Q: The target is a DUF4219 domain-containing protein from taro, Colocasia esculenta, possibly just one domain of it. Where does this antibody Fv sit on it?

Target: MAAQGFADGQSVNRPPLFDGEDYNYWKTRMEFFLHGYDYQLWTIIEEGDLIVLKPREEWTDNDRKMLSQNSKAKNLICCALTRSEFNRISACKSAKEMWDKLNLTYEGTNKVKETRIGILVTQYEKF

Starting Fv: VH: QVQLVQSGAEVKKPGASVKVSCKAFGYTSTDYFMHWVRQAPGQGLEWVGWIVMLFDMINYAQKFQGRVTMTRDTSISTAYMELSRLRSDDTAVYYCARNRELKGYLDIWGQGTMVTVSS VL: DIQMTQSPSSVSASVGDRVTIACRASESILNNLNWYQQRPGKAPQLLIYAASKLYSGVPSRFSGSGSGTDFTLTINSLQPEDFATYYCQQRASFRLTFGGGTKLEIK

Backbone model:
Amino acid sequence: MAAQGFADGQSVNRPPLFDGEDYNYWKTRMEFFLHGYDYQLWTIIEEGDLIVLKPREEWTDNDRKMLSQNSKAKNLICCALTRSEFNRISACKSAKEMWDKLNLTYEGTNKVKETRIGILVTQYEKF
Amino acid sequence: QVQLVQSGAEVKKPGASVKVSCKAFGYTSTDYFMHWVRQAPGQGLEWVGWIVMLFDMINYAQKFQGRVTMTRDTSISTAYMELSRLRSDDTAVYYCARNRELKGYLDIWGQGTMVTVSS
Amino acid sequence: DIQMTQSPSSVSASVGDRVTIACRASESILNNLNWYQQRPGKAPQLLIYAASKLYSGVPSRFSGSGSGTDFTLTINSLQPEDFATYYCQQRASFRLTFGGGTKLEIK
Repeated sequence: MAAQGFADGQSVNRPPLFDGEDYNYWKTRMEFFLHGYDYQLWTIIEEGDLIVLKPREEWTDNDRKMLSQNSKAKNLICCALTRSEFNRISACKSAKEMWDKLNLTYEGTNKVKETRIGILVTQYEKF
Repeated sequence: QVQLVQSGAEVKKPGASVKVSCKAFGYTSTDYFMHWVRQAPGQGLEWVGWIVMLFDMINYAQKFQGRVTMTRDTSISTAYMELSRLRSDDTAVYYCARNRELKGYLDIWGQGTMVTVSS
Repeated sequence: DIQMTQSPSSVSASVGDRVTIACRASESILNNLNWYQQRPGKAPQLLIYAASKLYSGVPSRFSGSGSGTDFTLTINSLQPEDFATYYCQQRASFRLTFGGGTKLEIK
């Protein structure tokens, strides 16, 4: 439904939009969205595309449905991006590649600093 | 360890509303899902919905759309479920449960709140 | 919504027996299936997640298997505390569903 109201509990299918700002905040919201609304797509984003090993002529309707999830995962990430951010990942072949590329592009400035500090604290928590 | 404590039993008439609370104790953050699951006497488990404590994201089972409202107050680590226009078949134990560490399972459960709807 | 069908609805068994409980999903859920135990008058407790992974503190006599649409919970060498109701639950779609439950009773 276009132009729908966003009353509490009414709009559950719209991913949070990333416009290039506040990557860590957006990533957290997107992870909750994926875990809450489509856990199978999160698995594809985290671990990579689903593969059906049997020949195409042996595919069941369930096999076809499973493989359509790969395209849905890509589309969901694309729907969460502005056009400028979409262009960054438009050549990626899988949802995992898209997700990993966003991480590499944006997490490096903040994550590197926080990760190094967090790792050092963890390594010395025995003291 | 995290512990969930729910509000006490409620007796309601048909057409009324009930609001059940679920307070988290322990080393809690707000980055988790709070689920609500009910169980009518002698029956199985039925998922009602979830709310994210950190964000105002919610999702209700189709059956409860328009009758259930889930809210939270992060300052007191408490989630709420309100069910309106109660019917006798809403009589059930209502549980809260957490989806911790974004792992897709419910590993911490409240003690349950019995809601009885009778004329 | 994804329907979860459990069988049998009840089973009687003796201490020491091996018990198998089945759960079937109406469509593939990969390995996105959890098993819960509920003792009378208590809240459910997680036993198995991701179809086959044992939750922390759960005895090794419990095991889970399966993927796609067909799943099994197995209890080897049944103990007195295992007499309870068991539920499967899918976590593949945005709306969770539980199986109807399997009540395990002492013979």

A: On a mostly helical site. VH gathers around target F32, H35 and G36, while VL meets target Y37, Y39, Q40 and K65. Numbering runs sequentially along each chain, not by an antibody scheme. All structures and binding effects here come from computation rather than measurement.

Q: With the starting Fv as the template, should I prioritize VH W50→I?

A: No, predicted binding falls sharply. VH W50, in CDR-H2, lies against target G36. Glycine leaves the backbone exposed, and a broad ring may cover it where isoleucine cannot. The variant has no reliable modelled pose, so that is only an inference. The template stays.

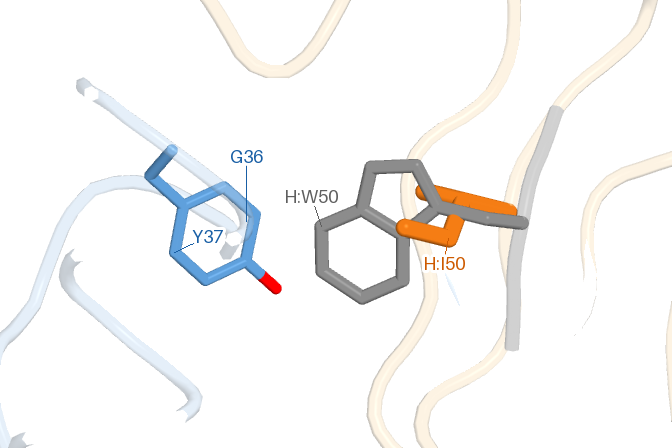
VH W50→I overlaid on the template's pose near target G36 and Y37, with the old side chain gray, the new one orange and target residues blue. Throughout, dashed lines are the polar contacts of just the one model drawn; the text counts only contacts that most of the models share.

Q: How is binding affected by VH D31→Y, F33→H and N59→L together?

A: Very negatively, by prediction, so none is kept. In the template, VH D31 touches target F32, VH F33 covers target F32, H35 and G36, and VH N59 grazes that glycine. A more polar histidine may suit this patch poorly, but the variant cannot be placed with confidence, and no single replacement can be blamed.

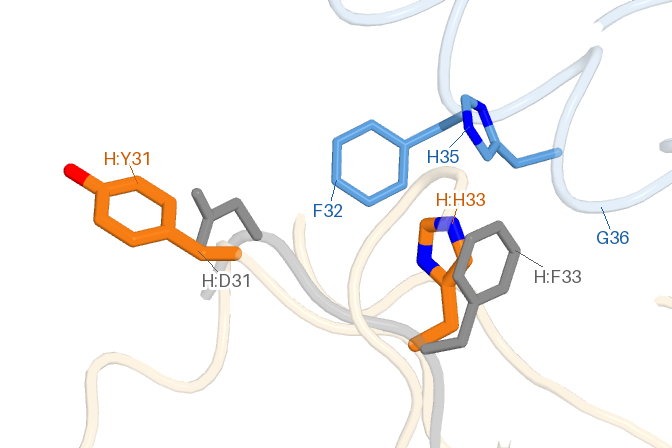
VH D31→Y and F33→H overlaid on the template's pose beside target F32, H35 and G36.

Q: If VL F94→M went in, would the complex be more or less stable?

A: About equally stable in the model. This CDR-L3 position packs against target Y37 and forms a backbone hydrogen bond with it either way, which may explain the tolerance. As the pose shifts, the methionine and VH W50 reach target V12, while VL A92 leaves target Q40. The template is unchanged.

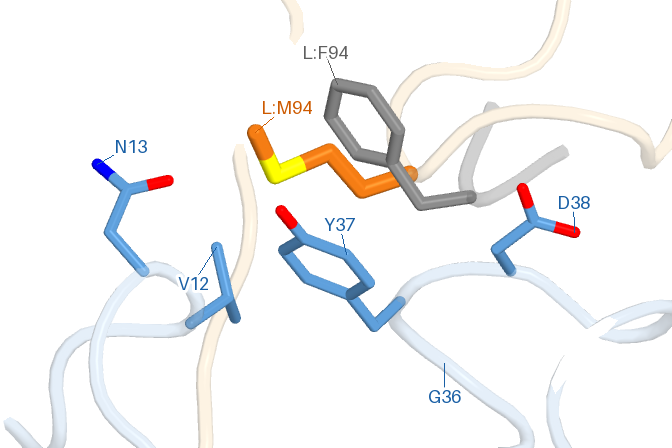
VL F94→M among target V12, N13 and Y37.

Q: I'm thinking about VH M57→Y. Worth it?

A: Probably not; binding is predicted to fall. The CDR-H2 methionine rests on target R29 and F32. Tyrosine trades the arginine contact for target F6 and F33 in a shifted pose. A flexible chain may fit here better than a rigid ring, though the contacts alone don't explain the loss. Methionine stays.

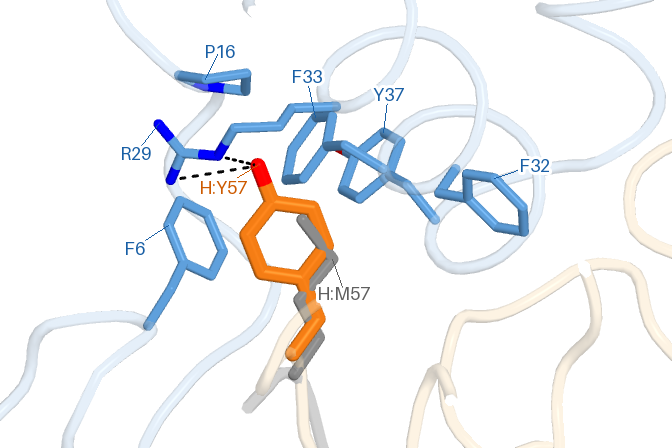
VH M57→Y near target F6, R29, F32 and F33.

Q: What consequence does VH E101→L have?

A: Predicted binding becomes stronger. The CDR-H3 glutamate has no lasting contact, whereas leucine settles against target E31 and F32. It plausibly helps by adding nonpolar surface and removing a negative charge near another. The pose adjusts: VH D31 leaves target F32, and the VH L102 side chain moves from target F32 and H35 to E31 and W42. This variant becomes the template.

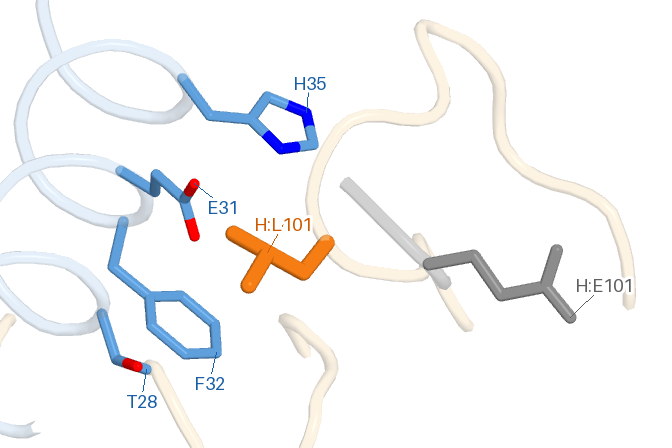
VH E101→L beside target T28, E31, F32 and H35.

Q: Do VH F33→L, W50→H and M57→W together improve complementarity?

A: No, modelled binding worsens greatly. VH L33 no longer reaches target G36, and VH H50 lacks the tryptophan's contact with target Y37 in the current template. VH W57 adds target V12. Shrinking two aromatic side chains may cost more than the added bulk repays, but their effects aren't separated. The template holds.

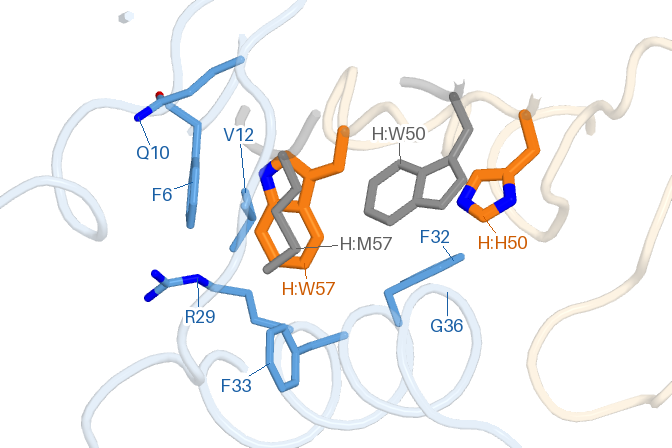
VH M57→W and W50→H with target V12, R29, F32, F33 and G36.

Q: Should I put VH R100→Y high on the list to make?

A: No, a large drop in binding is expected. The arginine only brushes target H35, and tyrosine finds no stable partner. The pose shifts, bringing VH L101 onto target H35 but taking VH W50, I58 and N59 off target Y37. The arginine may support the interface indirectly by shaping CDR-H3, and it remains.

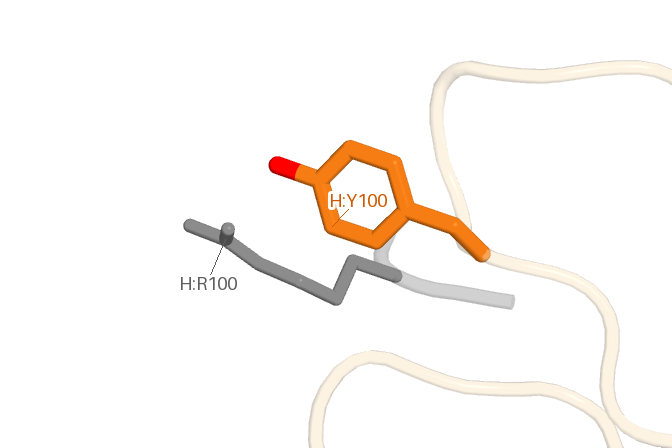
VH R100→Y, with no target residue near enough to draw.

Q: How does binding respond to VL R91→Q?

A: Positively, the prediction says. Both side chains lie against target Y39. In the adjusted pose, VL F94 gains target F6, and VH M57 exchanges target R29 for Y37. A shorter, neutral residue may be easier to bury here, although the contacts give no clear cause. The template now carries VL Q91.

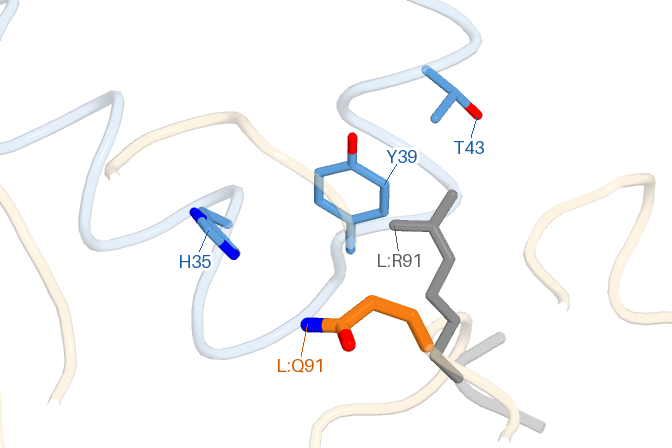
VL R91→Q near target H35, Y39 and T43.

Q: Would VH F33→K make the complex more or less stable?

A: Far less stable, as computed, and no dependable pose emerges. The CDR-H1 phenylalanine covers target F32, H35 and G36; lysine would presumably give up that flat packing surface and bury a charge. Both earlier variants that replace this ring fit a need for it, and here it changes alone. Phenylalanine stays.

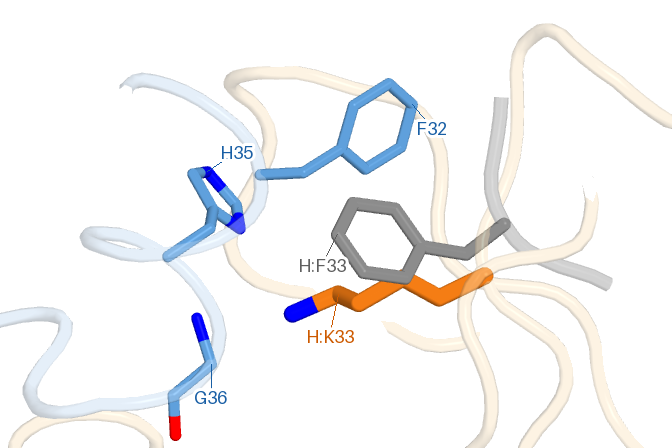
VH F33→K beside target F32, H35 and G36.

Q: Is VL L30→V worth a try?

A: Not for binding; little change is expected. Valine keeps this CDR-L1 position against target Q40 and L50, so a smaller aliphatic group seems sufficient. CDR-H2 loses contacts with target Y37, here without evident cost. The template keeps leucine.

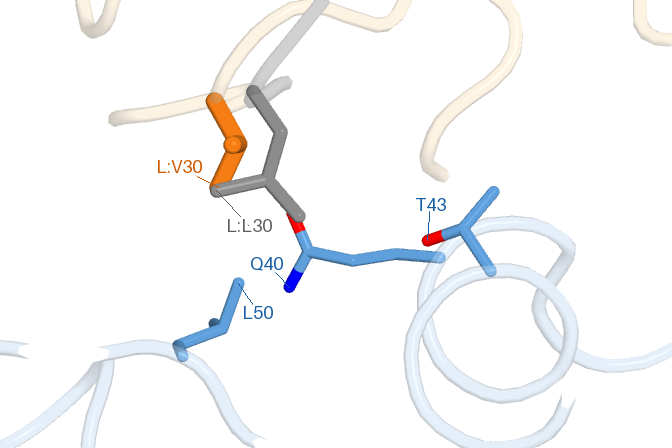
VL L30→V with target Q40, T43 and L50.

Q: What does VH L54→I do to binding?

A: Essentially nothing in the prediction. The pose moves, but either isomer lays a similar hydrophobic surface from CDR-H2 against target F32, so the branching appears unimportant. The replacement is not carried forward.

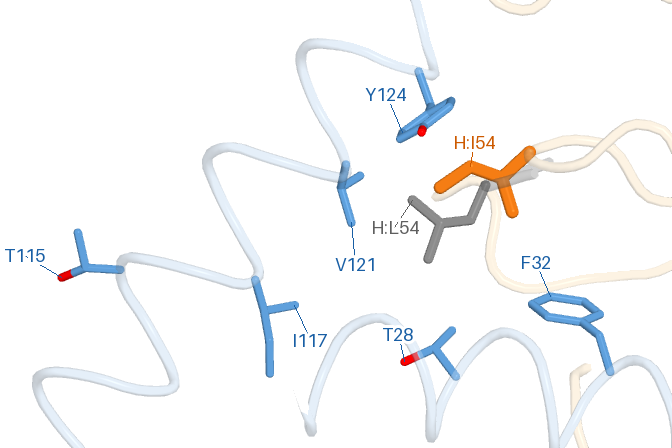
VH L54→I near target T28 and F32.

Q: Does VL F94→Q improve the fit at the interface?

A: Yes, predicted binding improves. Phenylalanine contacts target F6 and Y37. Glutamine keeps the latter and hydrogen-bonds to target N13, which a phenyl ring cannot do and which may account for the gain. CDR-H2 also shifts toward target Q10 and V12, with VH F55 leaving target Y25 and T28. This is the new template.

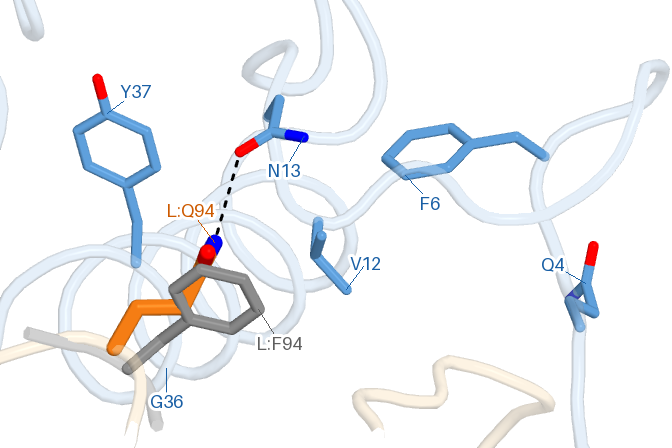
VL F94→Q among target F6, V12, N13 and Y37.

Q: Should I prioritize VH L102→K combined with VL N32→S and VL Q94→M?

A: Yes, computed binding rises. VH K102 preserves leucine's packing against target E31 and W42 and its backbone hydrogen bonds to target H35 and Y39, while adding a salt bridge to target E31. VL S32, like the asparagine, only skims the target. VL M94 gives up target N13 but keeps against target Y37 and gains a backbone hydrogen bond to it.

The pose also shifts, with VL S28 gaining contacts at target N62 and K65 and VL A92 leaving target Q40. The salt bridge is an appealing explanation, but no variant isolates it. All three replacements enter the template.

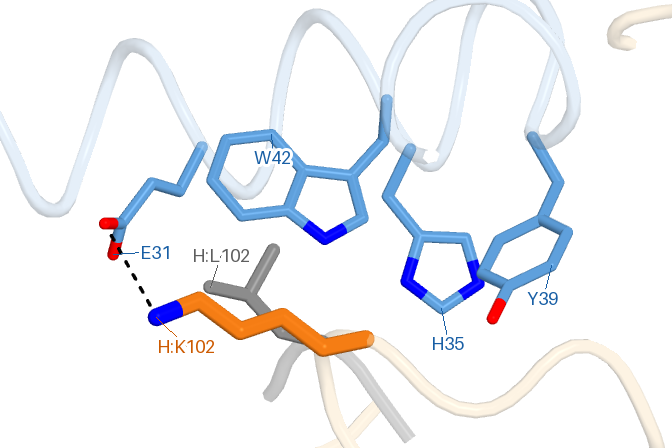
VH L102→K with target E31, H35, Y39 and W42.

Q: How is binding affected by VL S93→I?

A: Negatively, according to the model. Serine lightly touches target G36 and Y37, while isoleucine holds no consistent contact. The pose changes, and CDR-H2 regains target Y25 and T28 but loses contacts at target Q10 and V12. The branched bulk may disturb how CDR-L3 sits. Serine is retained.

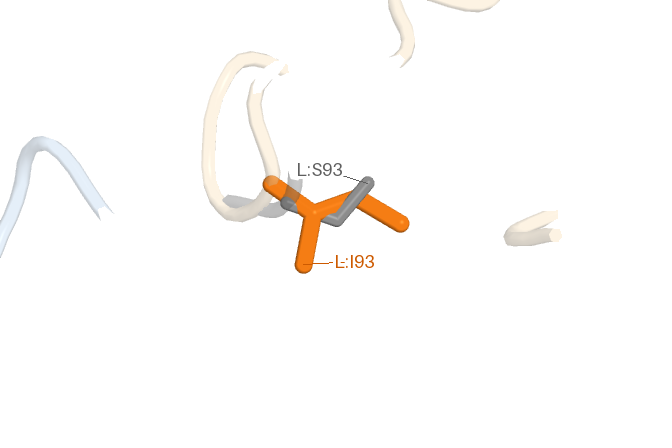
VL S93→I with the template overlaid on the new pose and no target residue near enough to draw.

Q: Which design comes out best overall?

A: The one carrying VH E101→L and L102→K with VL N32→S, R91→Q and F94→M. It is predicted to bind far better than the start, with a confidently modelled interface.

Final Fv: VH: QVQLVQSGAEVKKPGASVKVSCKAFGYTSTDYFMHWVRQAPGQGLEWVGWIVMLFDMINYAQKFQGRVTMTRDTSISTAYMELSRLRSDDTAVYYCARNRLKKGYLDIWGQGTMVTVSS VL: DIQMTQSPSSVSASVGDRVTIACRASESILNSLNWYQQRPGKAPQLLIYAASKLYSGVPSRFSGSGSGTDFTLTINSLQPEDFATYYCQQQASMRLTFGGGTKLEIK

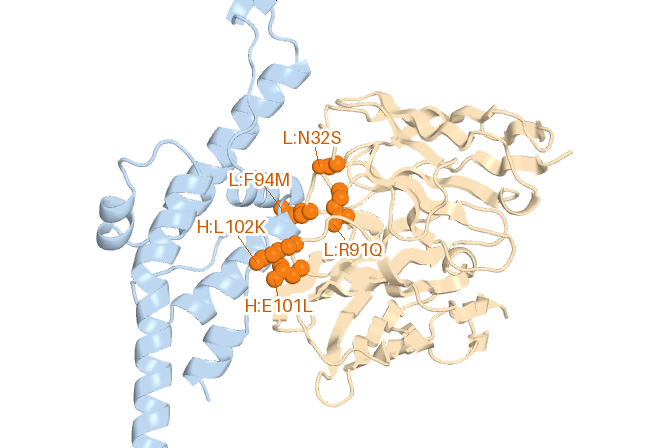
The whole final complex, with the target pale blue, the binder pale orange and side chains that differ from the start as orange spheres.

Q: So what does this target want from a binder?

A: The predictions favor hydrophobic cover over target F32, H35 and G36: aromatic rings at VH F33 and W50, flanked by VH V52, L54, F55 and a flexible M57. Beside target E31, they favor leucine over an acid at VH 101. Lysine fits at VH 102, though its support comes only from a combination.

In VL, they favor neutral glutamine at 91 against target Y39, and a residue at 94 that packs against target Y37 while hydrogen-bonding nearby. Similar aliphatic side chains are tolerated at VL 30 and VH 54. They argue against replacing the rings at VH 33 and 50, or putting tyrosine at VH 57. They also disfavor tyrosine at VH 100 and isoleucine at VL 93, even though those positions hardly meet the target.